# A nanobody against an Intestinimonas response regulator

The target was a response regulator transcription factor from Intestinimonas.

Target sequence: MSVLYAKLMALIKRNQRNVLAGDRMEAGGITLDLARQKAFTEKREITLTPKEFALLRCLMQNKNMVMSREQLLIKCWGYDYEGESRAVDTHIKRLREKLGEHAACIKTVIKAGYRLEG

Starting nanobody, numbered sequentially along the chain: QVQLQESGGGLVQAGGSLRLSCAGSGRSFSTYAIAWFRQAPGKEREFVSSIMSRGGRTVYRDSVKGRFTIARDNAANAVYLQMNSLKPEDTAVYYCAAFKRGSSSDYWGQGTQVTVSS

The two are predicted to dock like this:
Amino acid sequence: MSVLYAKLMALIKRNQRNVLAGDRMEAGGITLDLARQKAFTEKREITLTPKEFALLRCLMQNKNMVMSREQLLIKCWGYDYEGESRAVDTHIKRLREKLGEHAACIKTVIKAGYRLEG
Amino acid sequence: QVQLQESGGGLVQAGGSLRLSCAGSGRSFSTYAIAWFRQAPGKEREFVSSIMSRGGRTVYRDSVKGRFTIARDNAANAVYLQMNSLKPEDTAVYYCAAFKRGSSSDYWGQGTQVTVSS
């Protein structure tokens, strides 16, 4: 009884883990858990606002590609946003402060935007 | 889902004009912001222009302001980029892309070549 049940639960858990594996992103020592909306540097959780999380996710989704300020505005703020594109720069600064030593993975590409490297 | 197809590229002399079309298919095309990007060989992909899904707000990179006009026809599921006063520096593959706030999926066309001869 318990041996068969334990085997079945291990298979179910492994399958559930495989389904959730697509909800994780890793780059440059940073981990995002998309299902839980949590971010980690190595193994330590970092607390991000919803906009900071969305910005980091967007950069990681497009790892090694330059993301323009306008592209980031559209994806993170949407068409309801009436503020200036400087909001991106401000949030990048806040995100870098929270990432600490891992902030080095976010590069400024002068006159073009930002790129996450990892 | 959204599928995008660019057309209207070609060879043109400096000072000439081209009109690029981005034809969308799929039910929700009108709900996406549409943007044009371009990429010259050996260079980073760069933002050219965008038009929002709501309100029709447009954005242009500085170097194309006054020369390029983006327009949207939701009845035709299409976005257009009118490119006037073309310069050799405008030579690139032009891509249209669809973005929506909070979406994990972006949609890109295959690109259309624009070549401006001096």

Nothing here was measured; every structure and every effect on binding is a prediction.

## CDR3 and the target surface around K75

We begin in the binder's CDR3 loop with R101->V, a mutant that was predicted to bind worse than the starting design. The arginine had rested against the target's W77 and G78, despite the like charge of target K51 nearby. With valine, the complex could not be modelled reliably. Perhaps a short, uncharged side chain could not cover that surface. The starting design remained our reference, the best design so far, on which each new swap was made.

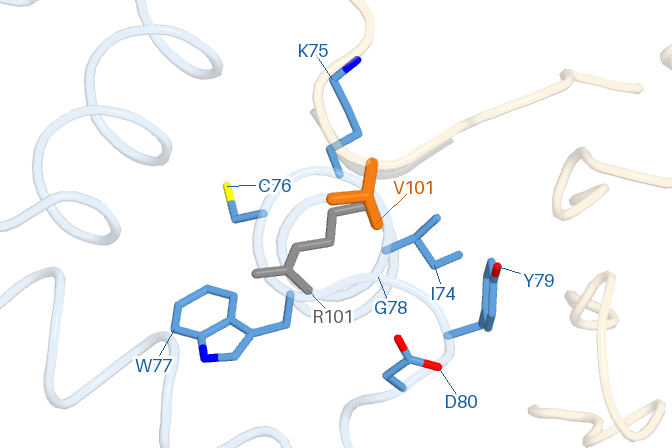
R101->V laid onto the earlier pose, with the old side chain gray, the new one orange, and target residues I74 through D80 blue. In every panel, a dashed line is a polar contact in that particular model; the text follows the consensus of the predictions, so the two can differ.

Further along CDR3, D106->G was also predicted to bind worse. The aspartate had lain against target K75 and formed a salt bridge with it. Glycine has no side chain to offer a lysine, and this mutant found no convincing position on the target. The missing charge pair was a likely cause, and D106 stayed.

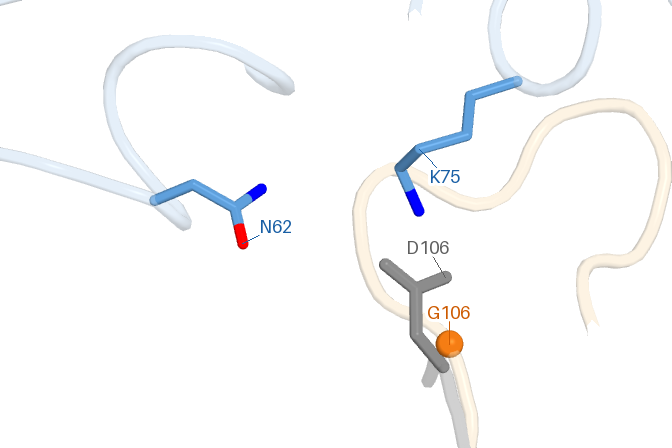
D106->G laid onto the earlier pose, beside target N62 and K75.

With G102->D, in the same loop, the nanobody was predicted to bind better. The glycine had made a hydrogen bond from its backbone to that of target K75. Aspartate kept this bond and added a salt bridge to the target's R57, while binder V59 came into contact with target E70. The new charge pair plausibly gave the loop another anchor, and this mutant became the reference.

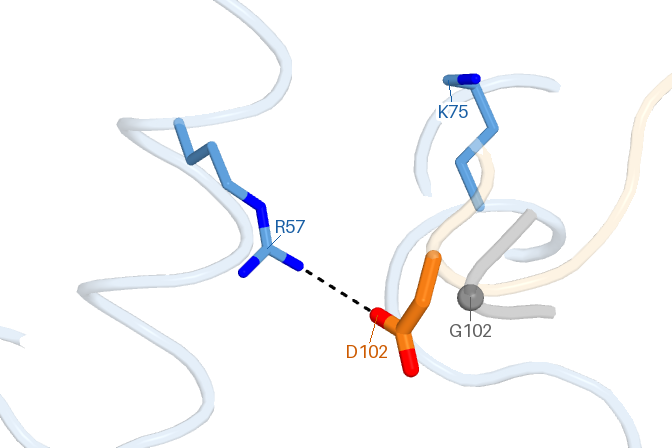
G102->D with the target's R57 and K75.

## Side chains across CDR2 and CDR3

Over in CDR2, R54->A was predicted to bind about as well as the reference. Neither the arginine in that reference nor the alanine held a consistent contact with the target, which suggested that this side chain contributed little. Binder E44 lost its contact with target V109, at no evident overall cost. The swap was not carried forward.

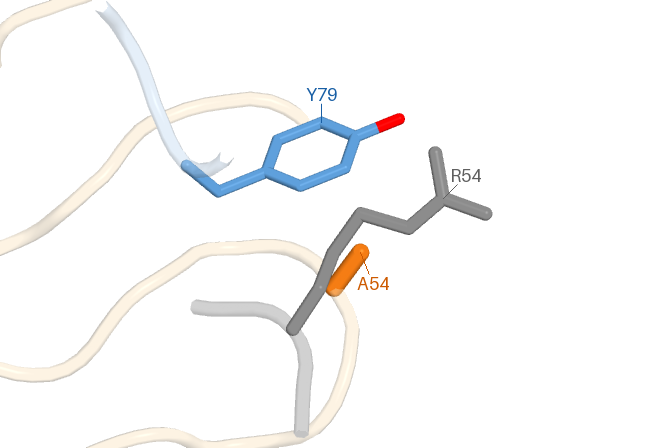
R54->A, shown with target Y79.

Back in CDR3, the D106->L mutant was predicted to bind far worse. Once more the salt bridge to target K75 was given up, and no dependable complex emerged. Leucine is branched much like aspartate but has no charge, so filling the space was apparently not enough. The reference kept its aspartate.

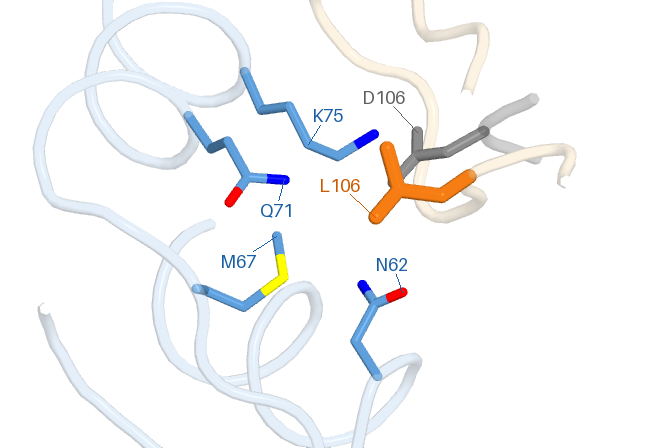
D106->L among target N62, M67, Q71 and K75.

What about S104->Q, also in CDR3? Predicted binding was essentially unchanged. Serine had only grazed the target's Q61, and glutamine did no more. The longer polar side chain seemed to find no useful partner with its extra reach, so the serine stayed.

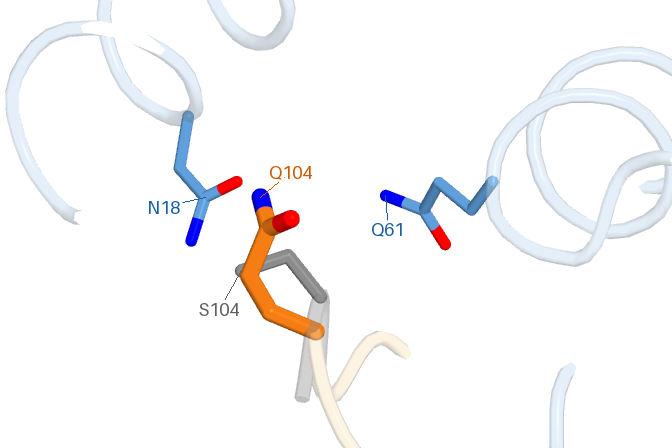
S104->Q with target N18 and Q61.

The swap R101->G gave a nanobody predicted to bind far worse. It took away the CDR3 side chain that had leaned on target W77 and G78, and left the binder's placement uncertain. Any relief from repulsion by target K51 was evidently outweighed, perhaps by lost packing and a floppier loop. R101 was retained.

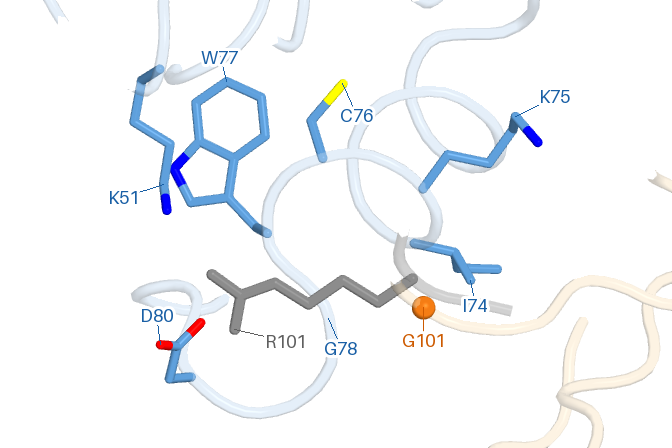
R101->G laid onto the earlier pose, with target residues including K51, W77, G78 and D80.

At the binder's own R57, in CDR2, the R57->Q mutant was predicted to bind far worse and was set aside. In the reference, this arginine only brushed the target's Y81 and G83, yet with glutamine there was no trustworthy model of the complex. Such faint contacts did not explain so large a loss.

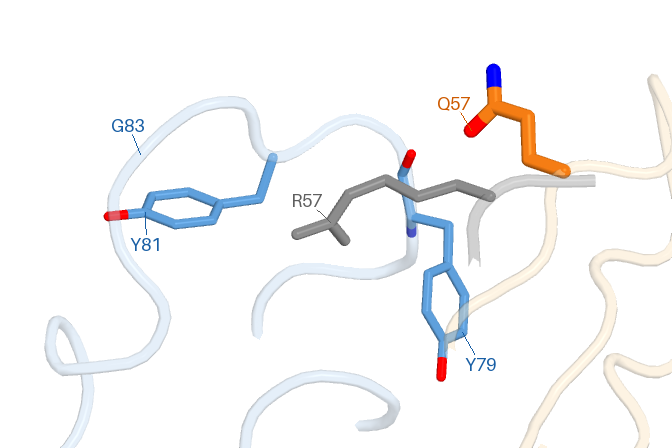
Binder R57->Q with target Y79, Y81 and G83.

Nearby in CDR2, R54->Y was predicted to bind neither better nor worse. Where the arginine had no lasting partner, tyrosine just reached the target's Y79. Aromatic rings can pack well together, but this glancing encounter seemed to add nothing. With alanine and tyrosine both tolerated, the position looked permissive, and the reference stood.

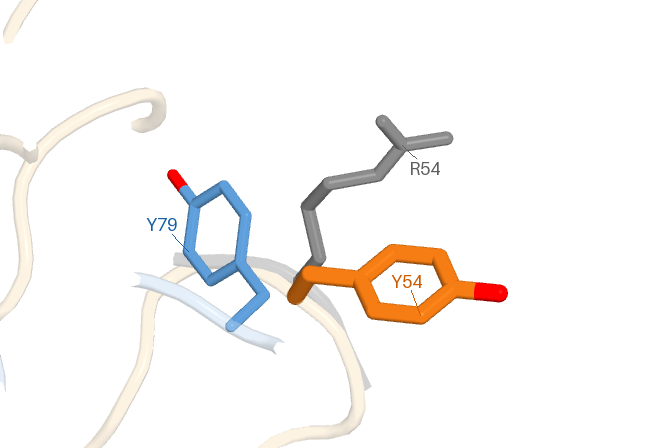
R54->Y, shown with target Y79.

## The target's I74 and the loop beyond it

Near the start of CDR3, F99->L was predicted to bind better. Phenylalanine had sat against Q71, I74 and K75 on a target helix; leucine kept Q71 and I74 but no longer packed against K75. Losing a contact does not by itself explain a gain, though a smaller hydrophobic side chain may have fitted the helix more comfortably. The reference now carried G102->D + F99->L.

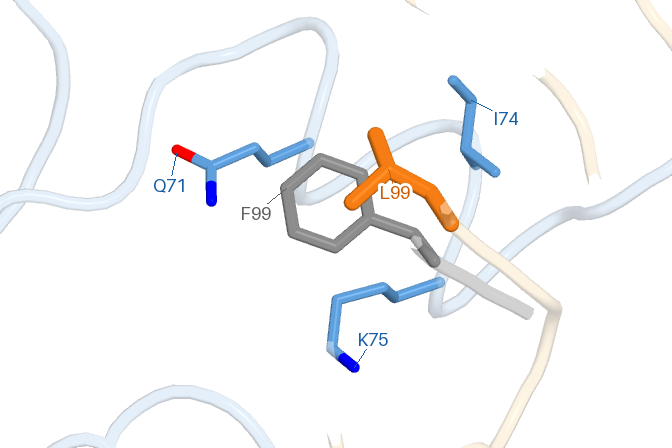
F99->L beside target Q71, I74 and K75.

On that background, R101->I was predicted to bind far worse. Here the arginine, still near target K51 and still against W77 and G78, also formed a salt bridge with target D80. The isoleucine mutant could not be placed with any certainty and was dropped. As with valine, a branched hydrocarbon seemed a poor substitute for a long, positively charged side chain.

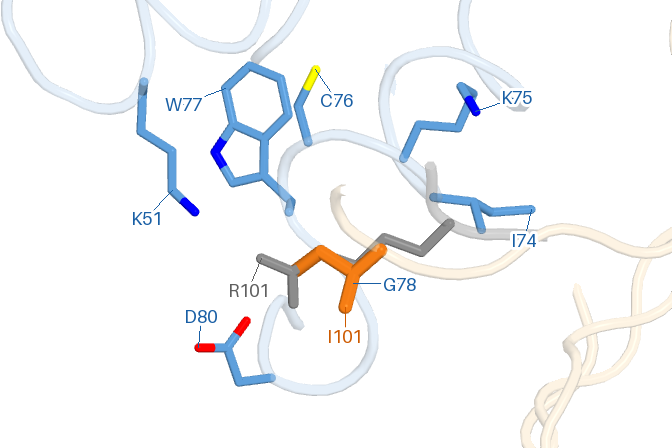
R101->I with target residues including K51, W77, G78 and D80.

Returning to CDR2, we come to R57->Y, which was predicted to bind far worse. The binder's arginine had made only marginal contact with target Y81 and E82, and tyrosine yielded no reliable arrangement of the two proteins. Again the contacts fell short of an explanation. Both glutamine and tyrosine removed a positive charge, so attraction to this acidic target loop was one possibility. The arginine stayed.

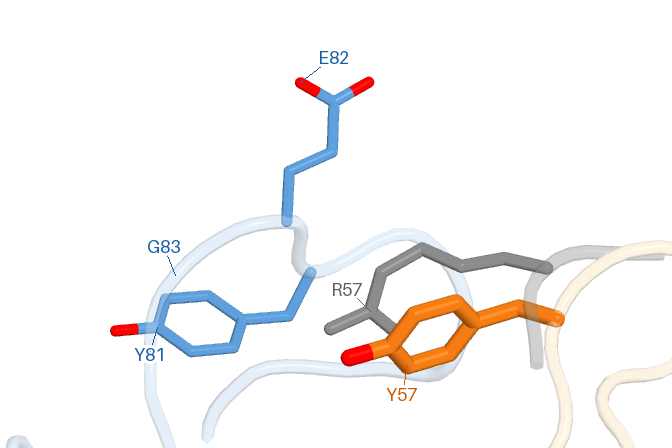
Binder R57->Y with target Y81, E82 and G83.

## The middle of CDR3

The S103->F mutant was predicted to bind far better. Serine had offered a backbone hydrogen bond to target K75. Phenylalanine instead settled against the target's A54, R57 and C58, all on a helix, and made a backbone hydrogen bond with target N62. Covering that helical patch with a broad nonpolar ring was probably the main benefit.

The rest of the interface adjusted too. Binder F37 met target S68, and binder L99 and K100 gained backbone hydrogen bonds to target Y79 and K75, respectively. In exchange, binder T31 lost its backbone hydrogen bond to target Y79, binder A33 left target I74, and binder L99 left target Q71. The reference became G102->D + F99->L + S103->F.

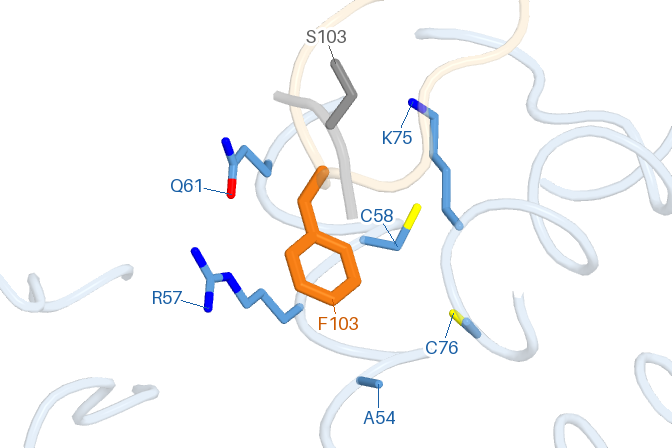
S103->F, with the old binder laid onto the new pose, among target residues including A54, R57, C58 and K75.

Next door, S104->P was predicted to bind far worse. By now the serine made a backbone hydrogen bond to target K75, whereas proline only skimmed target Q61 and K75, and the binder shifted. Binder A33 moved from target Y79 back to I74, and binder L99 regained target Q71 but lost its bond to Y79. Binder F37 parted from target S68, and binder R101 again approached the positive charge of target K51.

Proline lacks a backbone NH and restricts how a loop can bend. Since glutamine had been tolerated here, albeit on an earlier reference, the trouble seemed to lie in the backbone. The swap was discarded.

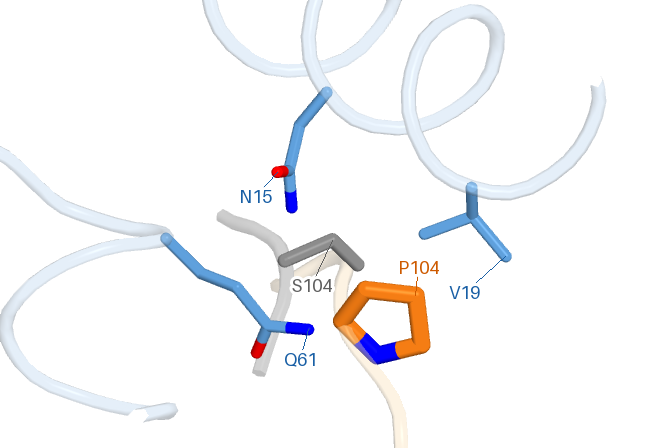
S104->P, with the old binder laid onto the new pose, shown with target N15, V19 and Q61.

## The flanks of CDR3

For L99->K, the prediction was far worse binding. Leucine had pressed against target I74 and made a backbone hydrogen bond to target Y79; the lysine mutant had no well-defined place on the target. Phenylalanine and leucine had both been accommodated here, so the likely problem was burying a charge beside nonpolar I74, with the target's positive K75 close by. Leucine was kept.

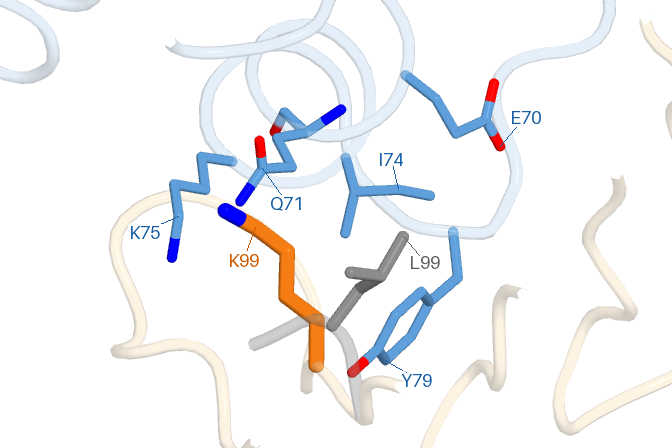
L99->K laid onto the earlier pose, with target E70, Q71, I74, K75 and Y79.

The R101->K mutant was predicted to bind much like the reference. Arginine at this stage lay against target G78 and Y79, and lysine kept the Y79 contact. Set beside valine, glycine and isoleucine, each tried on an earlier reference, this suggested that length and positive charge mattered more than arginine's particular shape. With no gain, the reference was unchanged.

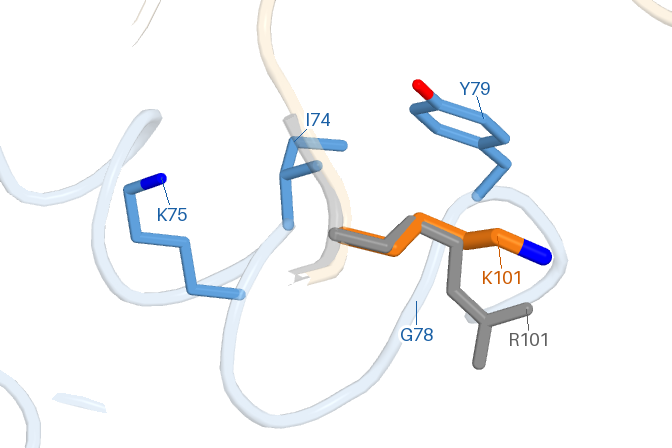
R101->K with target I74, K75, G78 and Y79.

On the loop's other flank, D106->H was predicted to bind far worse. The aspartate now hydrogen-bonded to target Q71 as well as pairing with target K75. Histidine can form hydrogen bonds, but it is bulkier and lacks the negative charge, which may be why no credible complex appeared. It was not adopted.

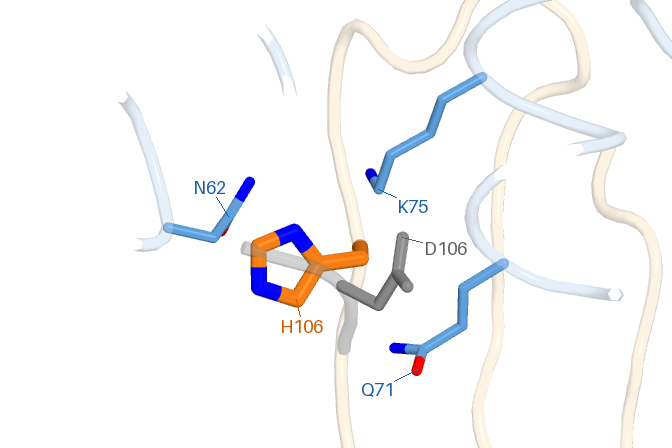
D106->H laid onto the earlier pose, beside target N62, Q71 and K75.

At the same position, D106->S was predicted to bind far worse, leaving the reference as it was. Serine is small and polar, but it cannot replace the salt bridge to target K75, and how this mutant would sit remained unresolved. Glycine, leucine, histidine and serine differ widely, so the negative charge they all lacked was the simplest explanation.

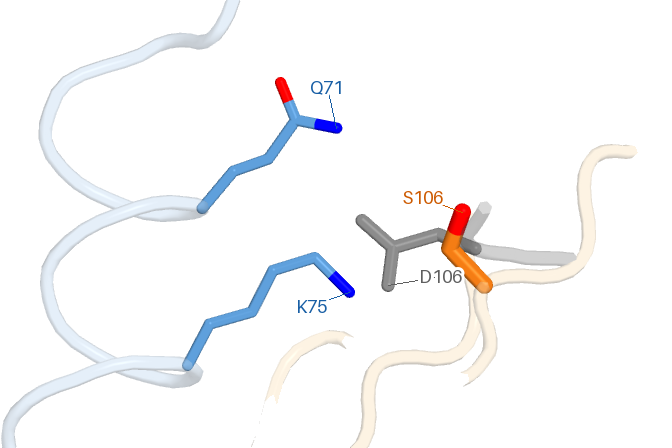
D106->S laid onto the earlier pose, beside target Q71 and K75.

## The interface as a whole

The best design overall carried F99->L + G102->D + S103->F, all in CDR3. It was predicted to bind far better than the starting nanobody, and its interface was modelled with confidence.

Its sequence: QVQLQESGGGLVQAGGSLRLSCAGSGRSFSTYAIAWFRQAPGKEREFVSSIMSRGGRTVYRDSVKGRFTIARDNAANAVYLQMNSLKPEDTAVYYCAALKRDFSSDYWGQGTQVTVSS

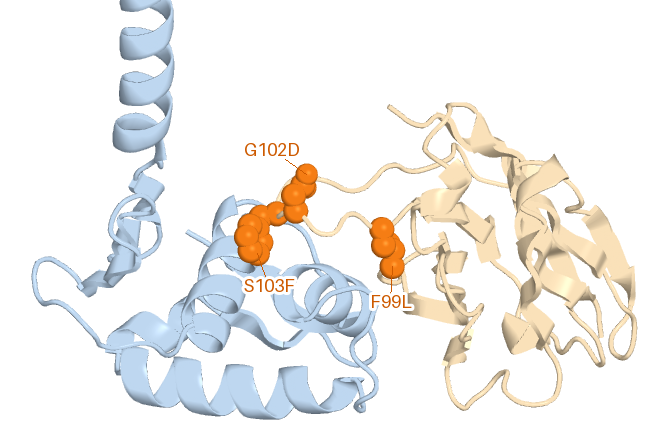
The whole final complex, with the target pale blue, the binder pale orange, and the side chains changed by F99->L + G102->D + S103->F as orange spheres.

In this model, target K75 was the hub, making backbone hydrogen bonds with binder K100, D102 and S104 and a salt bridge with binder D106. Around it, binder A33 and M52 met target Y79, binder F47 and S50 met target E70, binder F37 met target S68 and Q71, and binder E44 paired with target R115. Those surrounding positions were never swapped, so their preferences remained untested.

So what does this target want from a binder? The predictions favor an aromatic ring at binder position 103, against target A54, R57 and C58, and a moderately sized hydrophobic side chain at 99, against target I74. They favor aspartate at 106, facing target K75. Aspartate is also preferred to glycine at 102, although its salt bridge to target R57 was not among the final contacts. Binder position 101 calls for a long, positive side chain, either arginine or lysine, and binder R57, which ended up hydrogen-bonded to the backbone of target Y81, is best kept.

Binder position 54 appears to allow variety, and 104 accepts serine or glutamine. What the predictions argue against is proline at 104, lysine at 99, and removing the charge at binder positions 57, 101 or 106.